Client: What is the target, and how does the starting design sit on it?

Consultant: The target is a polymerase beta nucleotidyltransferase domain-containing protein from Pyrobaculum aerophilum, possibly just one domain. Every structure here is computed, and every gain, loss or lack of change is a calculated estimate rather than a measurement.

Client: The target sequence is: MSLVEKLRQVDWGAVGARLVILHGSALWKASPRDIDLVIYTDRDVEEVMLNAMEAVENVAGLPADVYAFGDVNEINCVLFLQAVANGVLIYNDLKGREVLIRAINVCNDYIIMREKVEFTKKFIKGVLRRVTQ

The starting antibody Fv is: VH: EVQLQESGPSLVKPSQTLSLTCSVTGDSISLDQWSWIRKFPGNKLEYMGYIVFFGFTFYHPSLKSRISITRDTSKNQHYLQLSSVTTEDTATYYCANNFGDYWGEGTLVTVSA VL: DIVLTQSPATLSVTPGDSVSLSCRASQSVGNRLHWYQQKSHESPRLLIKYTSYRASGIPSRFSGSGSGTDFTLSINSVETEDFGMYFCQQNYGLIYTFGGGTKLEIK

Structure prediction before any mutation:
Amino acid sequence: MSLVEKLRQVDWGAVGARLVILHGSALWKASPRDIDLVIYTDRDVEEVMLNAMEAVENVAGLPADVYAFGDVNEINCVLFLQAVANGVLIYNDLKGREVLIRAINVCNDYIIMREKVEFTKKFIKGVLRRVTQ
Amino acid sequence: EVQLQESGPSLVKPSQTLSLTCSVTGDSISLDQWSWIRKFPGNKLEYMGYIVFFGFTFYHPSLKSRISITRDTSKNQHYLQLSSVTTEDTATYYCANNFGDYWGEGTLVTVSA
Amino acid sequence: DIVLTQSPATLSVTPGDSVSLSCRASQSVGNRLHWYQQKSHESPRLLIKYTSYRASGIPSRFSGSGSGTDFTLSINSVETEDFGMYFCQQNYGLIYTFGGGTKLEIK
Repeated sequence: MSLVEKLRQVDWGAVGARLVILHGSALWKASPRDIDLVIYTDRDVEEVMLNAMEAVENVAGLPADVYAFGDVNEINCVLFLQAVANGVLIYNDLKGREVLIRAINVCNDYIIMREKVEFTKKFIKGVLRRVTQ
Repeated sequence: EVQLQESGPSLVKPSQTLSLTCSVTGDSISLDQWSWIRKFPGNKLEYMGYIVFFGFTFYHPSLKSRISITRDTSKNQHYLQLSSVTTEDTATYYCANNFGDYWGEGTLVTVSA
Repeated sequence: DIVLTQSPATLSVTPGDSVSLSCRASQSVGNRLHWYQQKSHESPRLLIKYTSYRASGIPSRFSGSGSGTDFTLSINSVETEDFGMYFCQQNYGLIYTFGGGTKLEIK
């Protein structure tokens, strides 16, 4: 039974998760040391993280490295978007799907804004070099 | 065991829309992300874009106004549409999974008046 | 987007030679740099994933190294079946890109 199949057997609703994404080295490394998850929950984040870690060890025999969030506006966007692009969806309910869509939109806006700031910095630096020569 | 096969026209006229289908067979239960890549004359590869779960797409910026990647999970198929083609879109088109483990055989599409 | 610059563009060698192919990124991509081989009339084949991990079925004469912006694919004792195109590819950004390729050809 594959890792993905094992993880999909977990009752994630009972864990308290509303969205679960598998990512990281477990997807491409022959002998991963741990299992990386991104989890959305509207319950206590620390409690859900502990529940998820226990559930993963029970079905896969490996420790879990869980990134959990409850507020889309405080999300680690680089980690989240990489998990979406390179990960496997394990579980979602209706609210989890809604949050996923909103988080992608929020994080895309953040990345676009960051790129515009970086371009402006490079342009200003080039102008300053020309003026001071 | 997973197999991918591109299909579609081999000749398209300038200004038309290029439409290709990727058909997936075999056990793909853990494969949620599908890519389109093309190889130009002169051996240059371009990662055109990809589709992930729930239909979200990420496209190369140079193609963003012309490209559409969609899926039909009931047919186990993914589609590429590239509008307003020019002769510079002549290439061999591949579908693949995002992990790079599975590739179609490729299909040559020539854009010519 | 992240530009990957491969060098040399062409590398002419004799079977048995050991070679190194370079890939330089316009910004750090961490370890998210992958190598593909493409022979004539074939689809690309994944060789090395995440800088240094050989894909399934890839001979041990292929190895990868590097980090950040500078990456190397090494082929120890080139065999006749190794001639063809080699591409690096990054998935650090959401917009994946390929390098321009290195052609490995018989001298």

Consultant: H: and L: mark the antibody's heavy and light chains, numbered sequentially; unprefixed residues are the target's. In CDR-H2, H:Phe53, H:Phe54 and H:Phe56 cover a largely hydrophobic surface including Leu89, Leu100 and Ile104. H:Gln33 hydrogen-bonds to the backbone of Val84 and Gly87, and L:Asn91 and L:Tyr96 to Asn86. L:Lys49, L:Tyr50 and L:Tyr53 gather around Trp28. This design is our initial reference.

Client: What does H:F53V + H:F54A do?

Consultant: Predicted binding is sharply reduced, and no reliable pose emerges. H:Phe53 lies against Val84, Leu89 and Leu100, and H:Phe54 against Leu89, Asn92, Arg97 and Leu100. Shrinking both rings probably leaves this surface poorly covered.

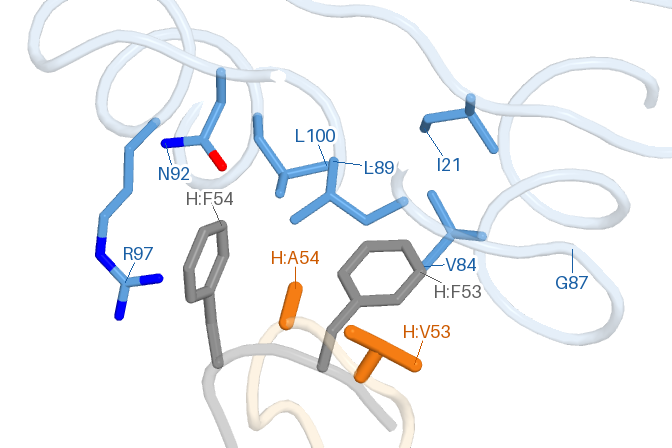
H:F53V + H:F54A near Val84, Leu89, Arg97 and Leu100, with old side chains gray, new ones orange and target residues blue. In every panel, a dashed line is a polar contact in that particular model; some don't hold up in repeat predictions, and the text doesn't count them.

Client: And L:N91R, in CDR-L3?

Consultant: It is much less likely to bind, by the model, which cannot place it with confidence. The short asparagine hydrogen-bonds to Asn86; a long, charged arginine may not fit that space.

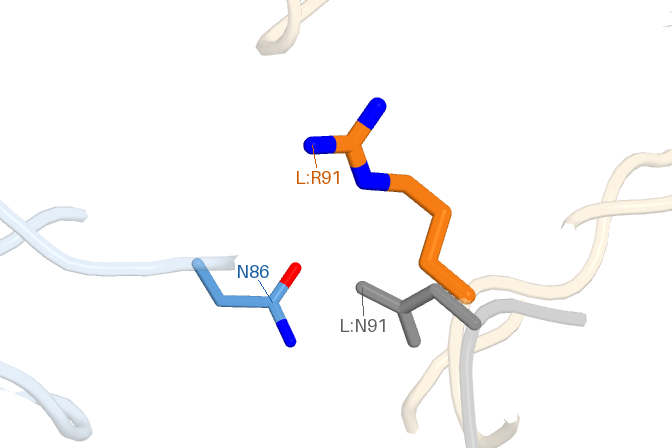
L:N91R beside Asn86.

Client: How about H:V52F + H:F99Q?

Consultant: The calculation strongly disfavors it, leaving the pose uncertain. H:Val52 only grazes Val84 and Ala85, while H:Phe99 in CDR-H3 rests on Asn86. Crowding from the added ring or loss of the existing one could be responsible.

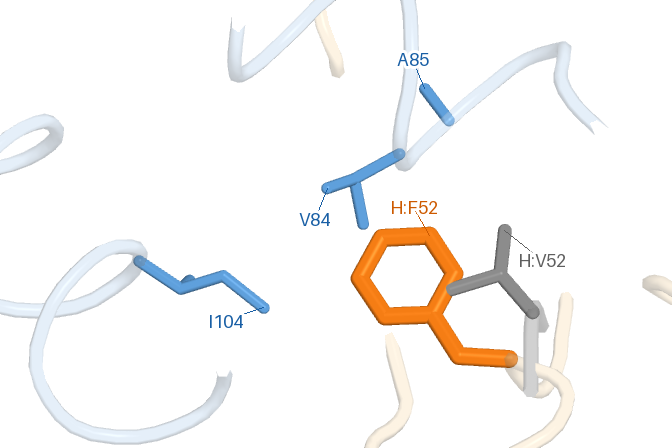
H:V52F with Val84, Ala85 and Ile104.

Client: What happens with H:Q33L + L:K49N?

Consultant: It is predicted to impair binding severely, with no dependable pose. Leucine cannot make the side-chain hydrogen bonds of H:Gln33 in CDR-H1. Asparagine may be too short to replace framework L:Lys49, which lies against Trp28 and bonds to its backbone.

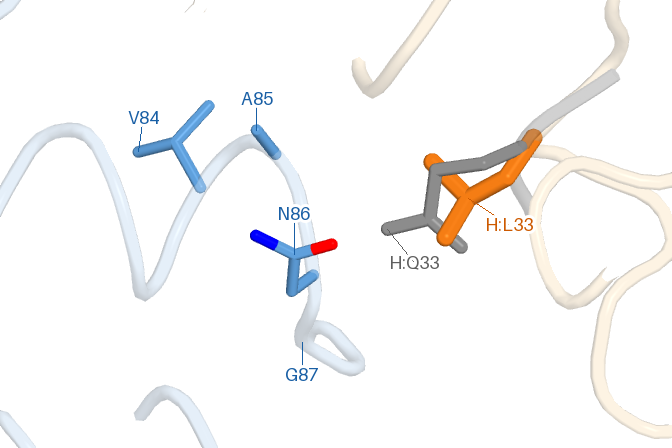
H:Q33L with Val84, Ala85, Asn86 and Gly87.

Client: And L:Y96R, in CDR-L3?

Consultant: Predicted binding is improved, and this becomes the reference. Arginine keeps the hydrogen bond to Asn86 and adds one to the Ala85 backbone, plausibly because its flexible tip offers several donors. H:Val52 and H:Phe58 settle onto Ala85, and the L:Asn91 backbone bonds to Asn86. In exchange, H:Gln33 loses its bond to Val84 and H:Phe99 leaves Asn86.

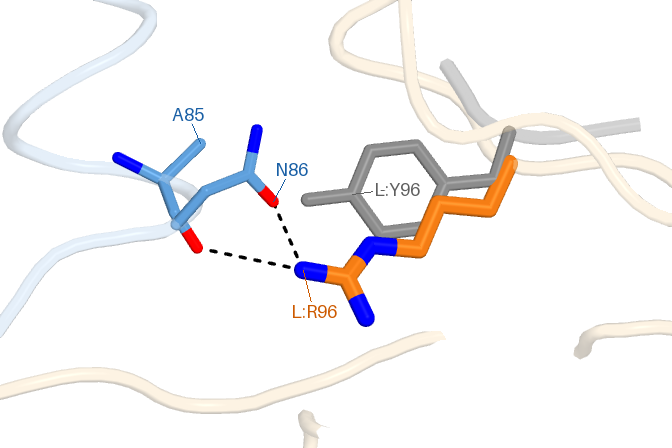
L:Y96R with Ala85 and Asn86.

Client: What about H:S30K + H:F58G?

Consultant: The pair is expected to reduce affinity greatly, and its placement is unresolved. H:Ser30 merely brushes Val88, whereas H:Phe58 covers Ala85. Removing that ring is a plausible cause, but the lysine may contribute.

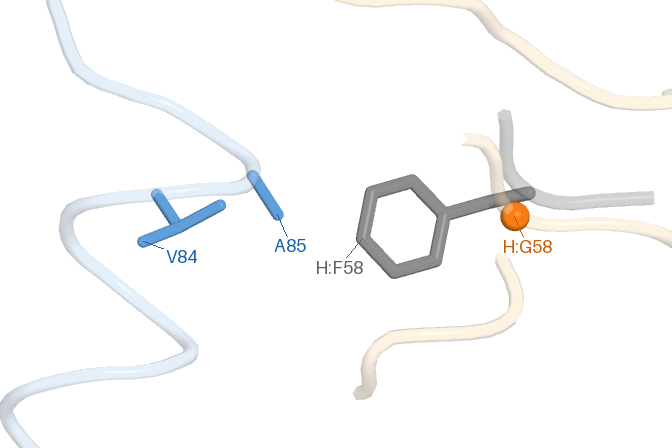
H:F58G near Val84 and Ala85.

Client: How does H:F54E + H:N98Q fare?

Consultant: It is favored by the calculation, so both substitutions enter the reference. H:Glu54 still lies against Arg97 and Leu100, but now forms a salt bridge with Arg97 and a hydrogen bond with Asn92. In CDR-H3, H:Asn98 has no lasting contact, while the longer glutamine reaches the backbone of Asn86 and Gly87. Either or both could explain the gain.

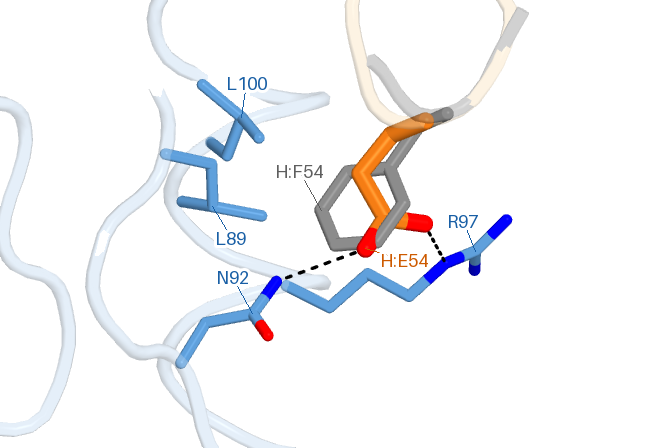
H:F54E with Leu89, Asn92, Arg97 and Leu100.

Client: And H:V52S + L:Y50I?

Consultant: Predicted binding is heavily reduced, without a trustworthy pose. Serine is smaller and more polar than the valine on Ala85, and isoleucine lacks the flat face that tyrosine offers Trp28. Their effects cannot be separated here.

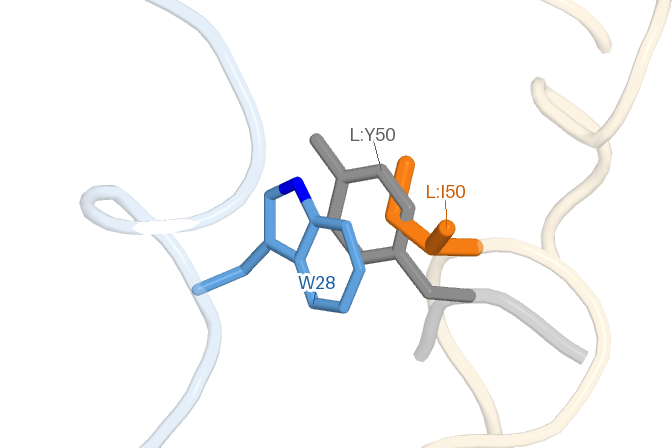
L:Y50I beside Trp28.

Client: What about L:Y50K alone, in CDR-L2?

Consultant: This variant is less likely to bind, by the model. Lysine still lies against Trp28, but a flexible chain probably complements the indole less well than an aromatic ring. The tyrosine stays.

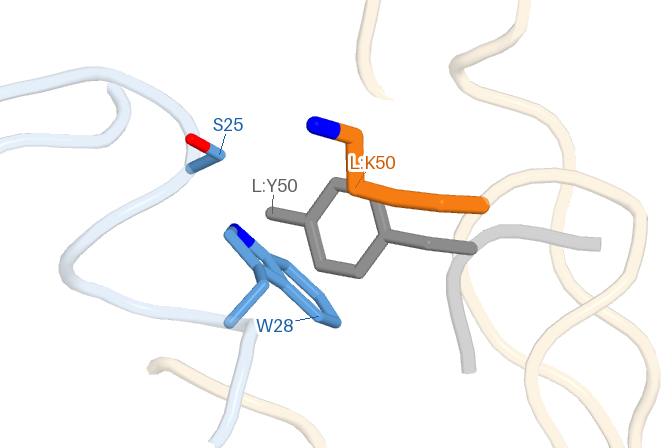
L:Y50K with Ser25 and Trp28.

Client: What comes of H:Y50Q + H:F58S?

Consultant: It is predicted to impair binding markedly. Both original rings press on Ala85; the glutamine hardly reaches it, the serine makes no stable contact, and H:Val52 loses its hold there too. The small alanine seems to need bulky neighbors enclosing it.

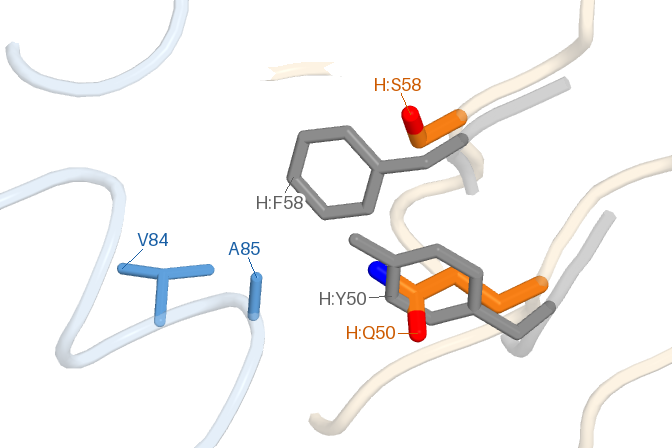
H:Y50Q + H:F58S near Val84 and Ala85.

Client: And H:F99W + L:R96Q?

Consultant: The calculation is firmly against it and settles on no convincing pose. H:Phe99 now rests on Leu27, where tryptophan may be too large. Glutamine, shorter and neutral, may miss the bonds that L:Arg96 makes with Ala85 and Asn86.

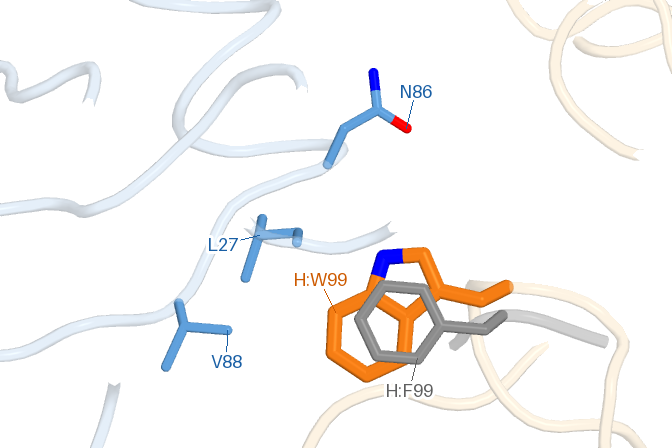
H:F99W with Leu27, Asn86 and Val88.

Client: What does H:F53V do by itself?

Consultant: It is expected to reduce affinity greatly. Phenylalanine spans Ile21, Val84, Val88, Leu89 and Leu100; valine retains only the leucines. H:Glu54 also loses its bond to Asn92, and H:Val52 and H:Phe56 shed contacts. New ones elsewhere, such as H:Phe99 on Val88, do not compensate. Hydrophobicity without reach appears insufficient here.

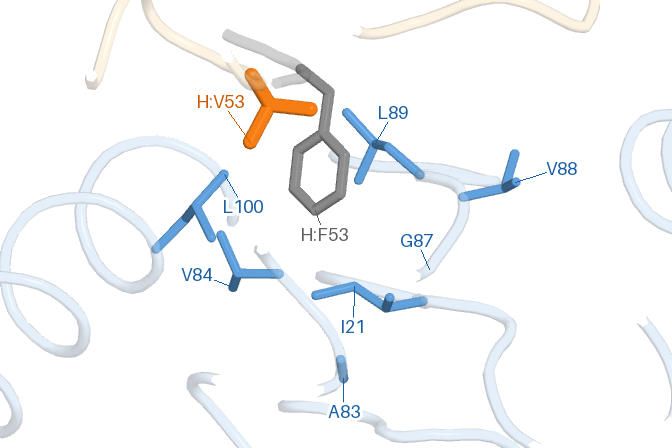
H:F53V with Ile21, Val84, Val88, Leu89 and Leu100.

Client: How about H:F58W + L:N31F?

Consultant: By the model, it is far less likely to bind. Tryptophan fails to keep the contact of H:Phe58 with Ala85. In CDR-L1, phenylalanine finds no steady partner where L:Asn31 skims Trp28. The extra bulk adds no packing at either position.

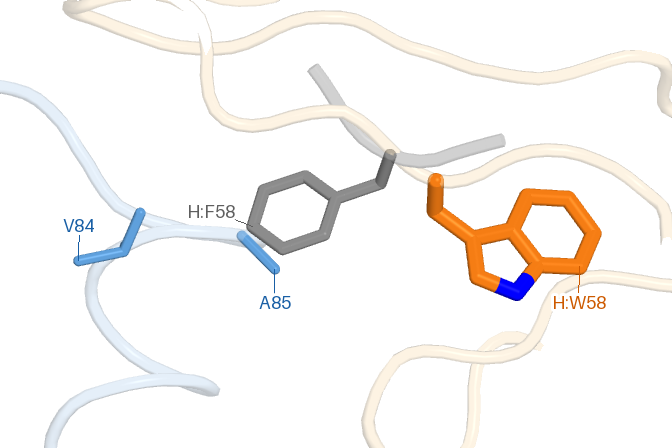
H:F58W near Val84 and Ala85.

Client: And H:G100K, in CDR-H3?

Consultant: Predicted binding is reduced. Neither residue consistently touches the target, yet H:Gln98 loses its bonds to Asn86 and Gly87, and H:Phe99 leaves Leu27. Glycine may permit a loop shape that positions those neighbors.

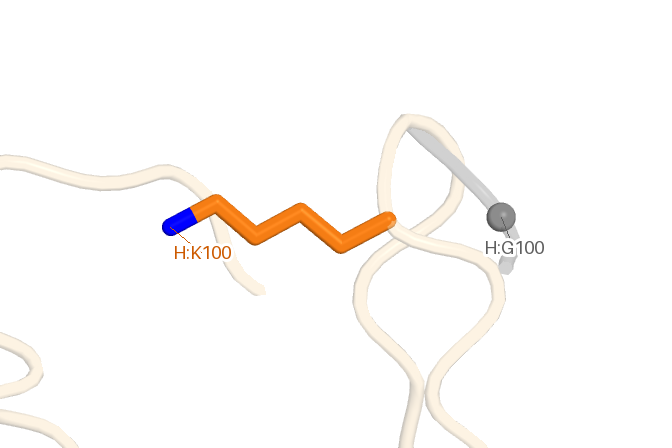
H:G100K, with the old binder laid onto the new pose and no target residue close enough to draw.

Client: What about L:R32H + L:L94V?

Consultant: This is expected to enhance affinity, and both substitutions join the reference. Histidine gives up the hydrogen bond from L:Arg32 to Gln82, only grazing Gln82 and Asn86, while valine keeps the contact with Leu81. The pose shifts: L:Asn91 gains packing on Asn86 and L:Tyr92 on Gln82, though H:Val52 leaves Ala85. The shorter side chains may let CDR-L3 sit closer, but neither can be credited alone.

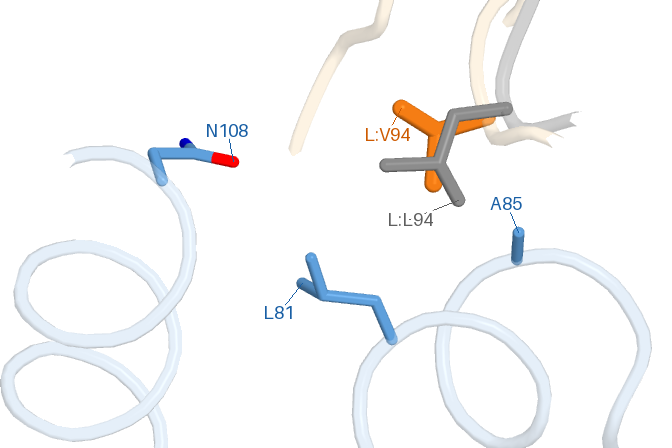
L:L94V with Leu81, Ala85 and Asn108.

Client: And H:E54F, restoring the ring?

Consultant: The calculation disfavors it. Phenylalanine contacts Leu89, Asn92, Arg97 and Leu100 but cannot supply the salt bridge or hydrogen bond. H:Phe53 also loses Val88, although H:Gln33 gains a bond to the Ala85 backbone. This single substitution supports glutamate in its own right, probably because it suits the patch's polar edge.

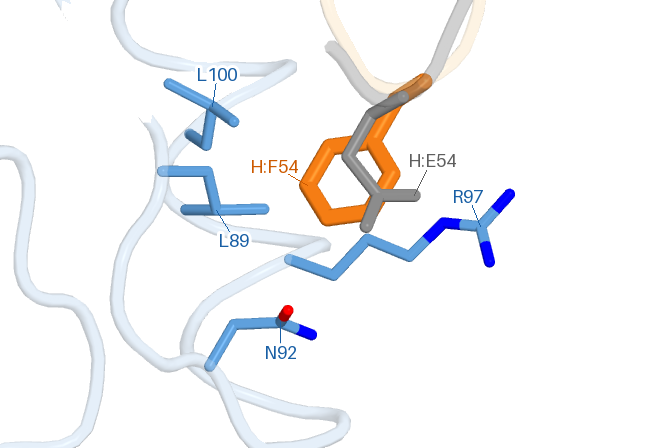
H:E54F with Leu89, Asn92, Arg97 and Leu100.

Client: Which design comes out best overall?

Consultant: The one carrying H:F54E + H:N98Q + L:R32H + L:L94V + L:Y96R. Its predicted binding is greatly improved over the start, and its interface is modelled with confidence.

Its sequence is: VH: EVQLQESGPSLVKPSQTLSLTCSVTGDSISLDQWSWIRKFPGNKLEYMGYIVFEGFTFYHPSLKSRISITRDTSKNQHYLQLSSVTTEDTATYYCANQFGDYWGEGTLVTVSA VL: DIVLTQSPATLSVTPGDSVSLSCRASQSVGNHLHWYQQKSHESPRLLIKYTSYRASGIPSRFSGSGSGTDFTLSINSVETEDFGMYFCQQNYGVIRTFGGGTKLEIK

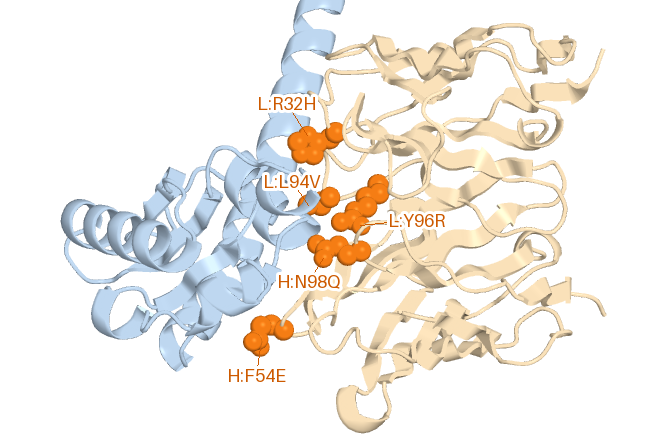
The whole final complex, with the target pale blue, the binder pale orange and side chains that differ from the start as orange spheres.

Client: So what does this target want from a binder?

Consultant: The predictions favor a large hydrophobic ring, H:Phe53, across Ile21, Val84, Val88, Leu89 and Leu100, with acidic H:Glu54 beside it facing Arg97 and Asn92. Around Ala85, Asn86 and Gly87 they favor hydrogen bonding, much of it to target backbone: long L:Arg96, compact L:Asn91 and, on evidence from paired substitutions, H:Gln33 and H:Gln98. Trp28 appears to prefer aromatic L:Tyr50. The favored design also keeps H:Tyr50 and H:Phe58 against the helix bearing Val84 and Ala85, and has shorter side chains at L:His32 and L:Val94, near Gln82 and Leu81.

The predictions argue against shrinking H:Phe53, stripping the rings near Ala85, putting arginine in place of L:Asn91, or swapping L:Tyr50 for lysine. They also favor keeping H:Gly100, which seems to support its neighbors' contacts while making none itself.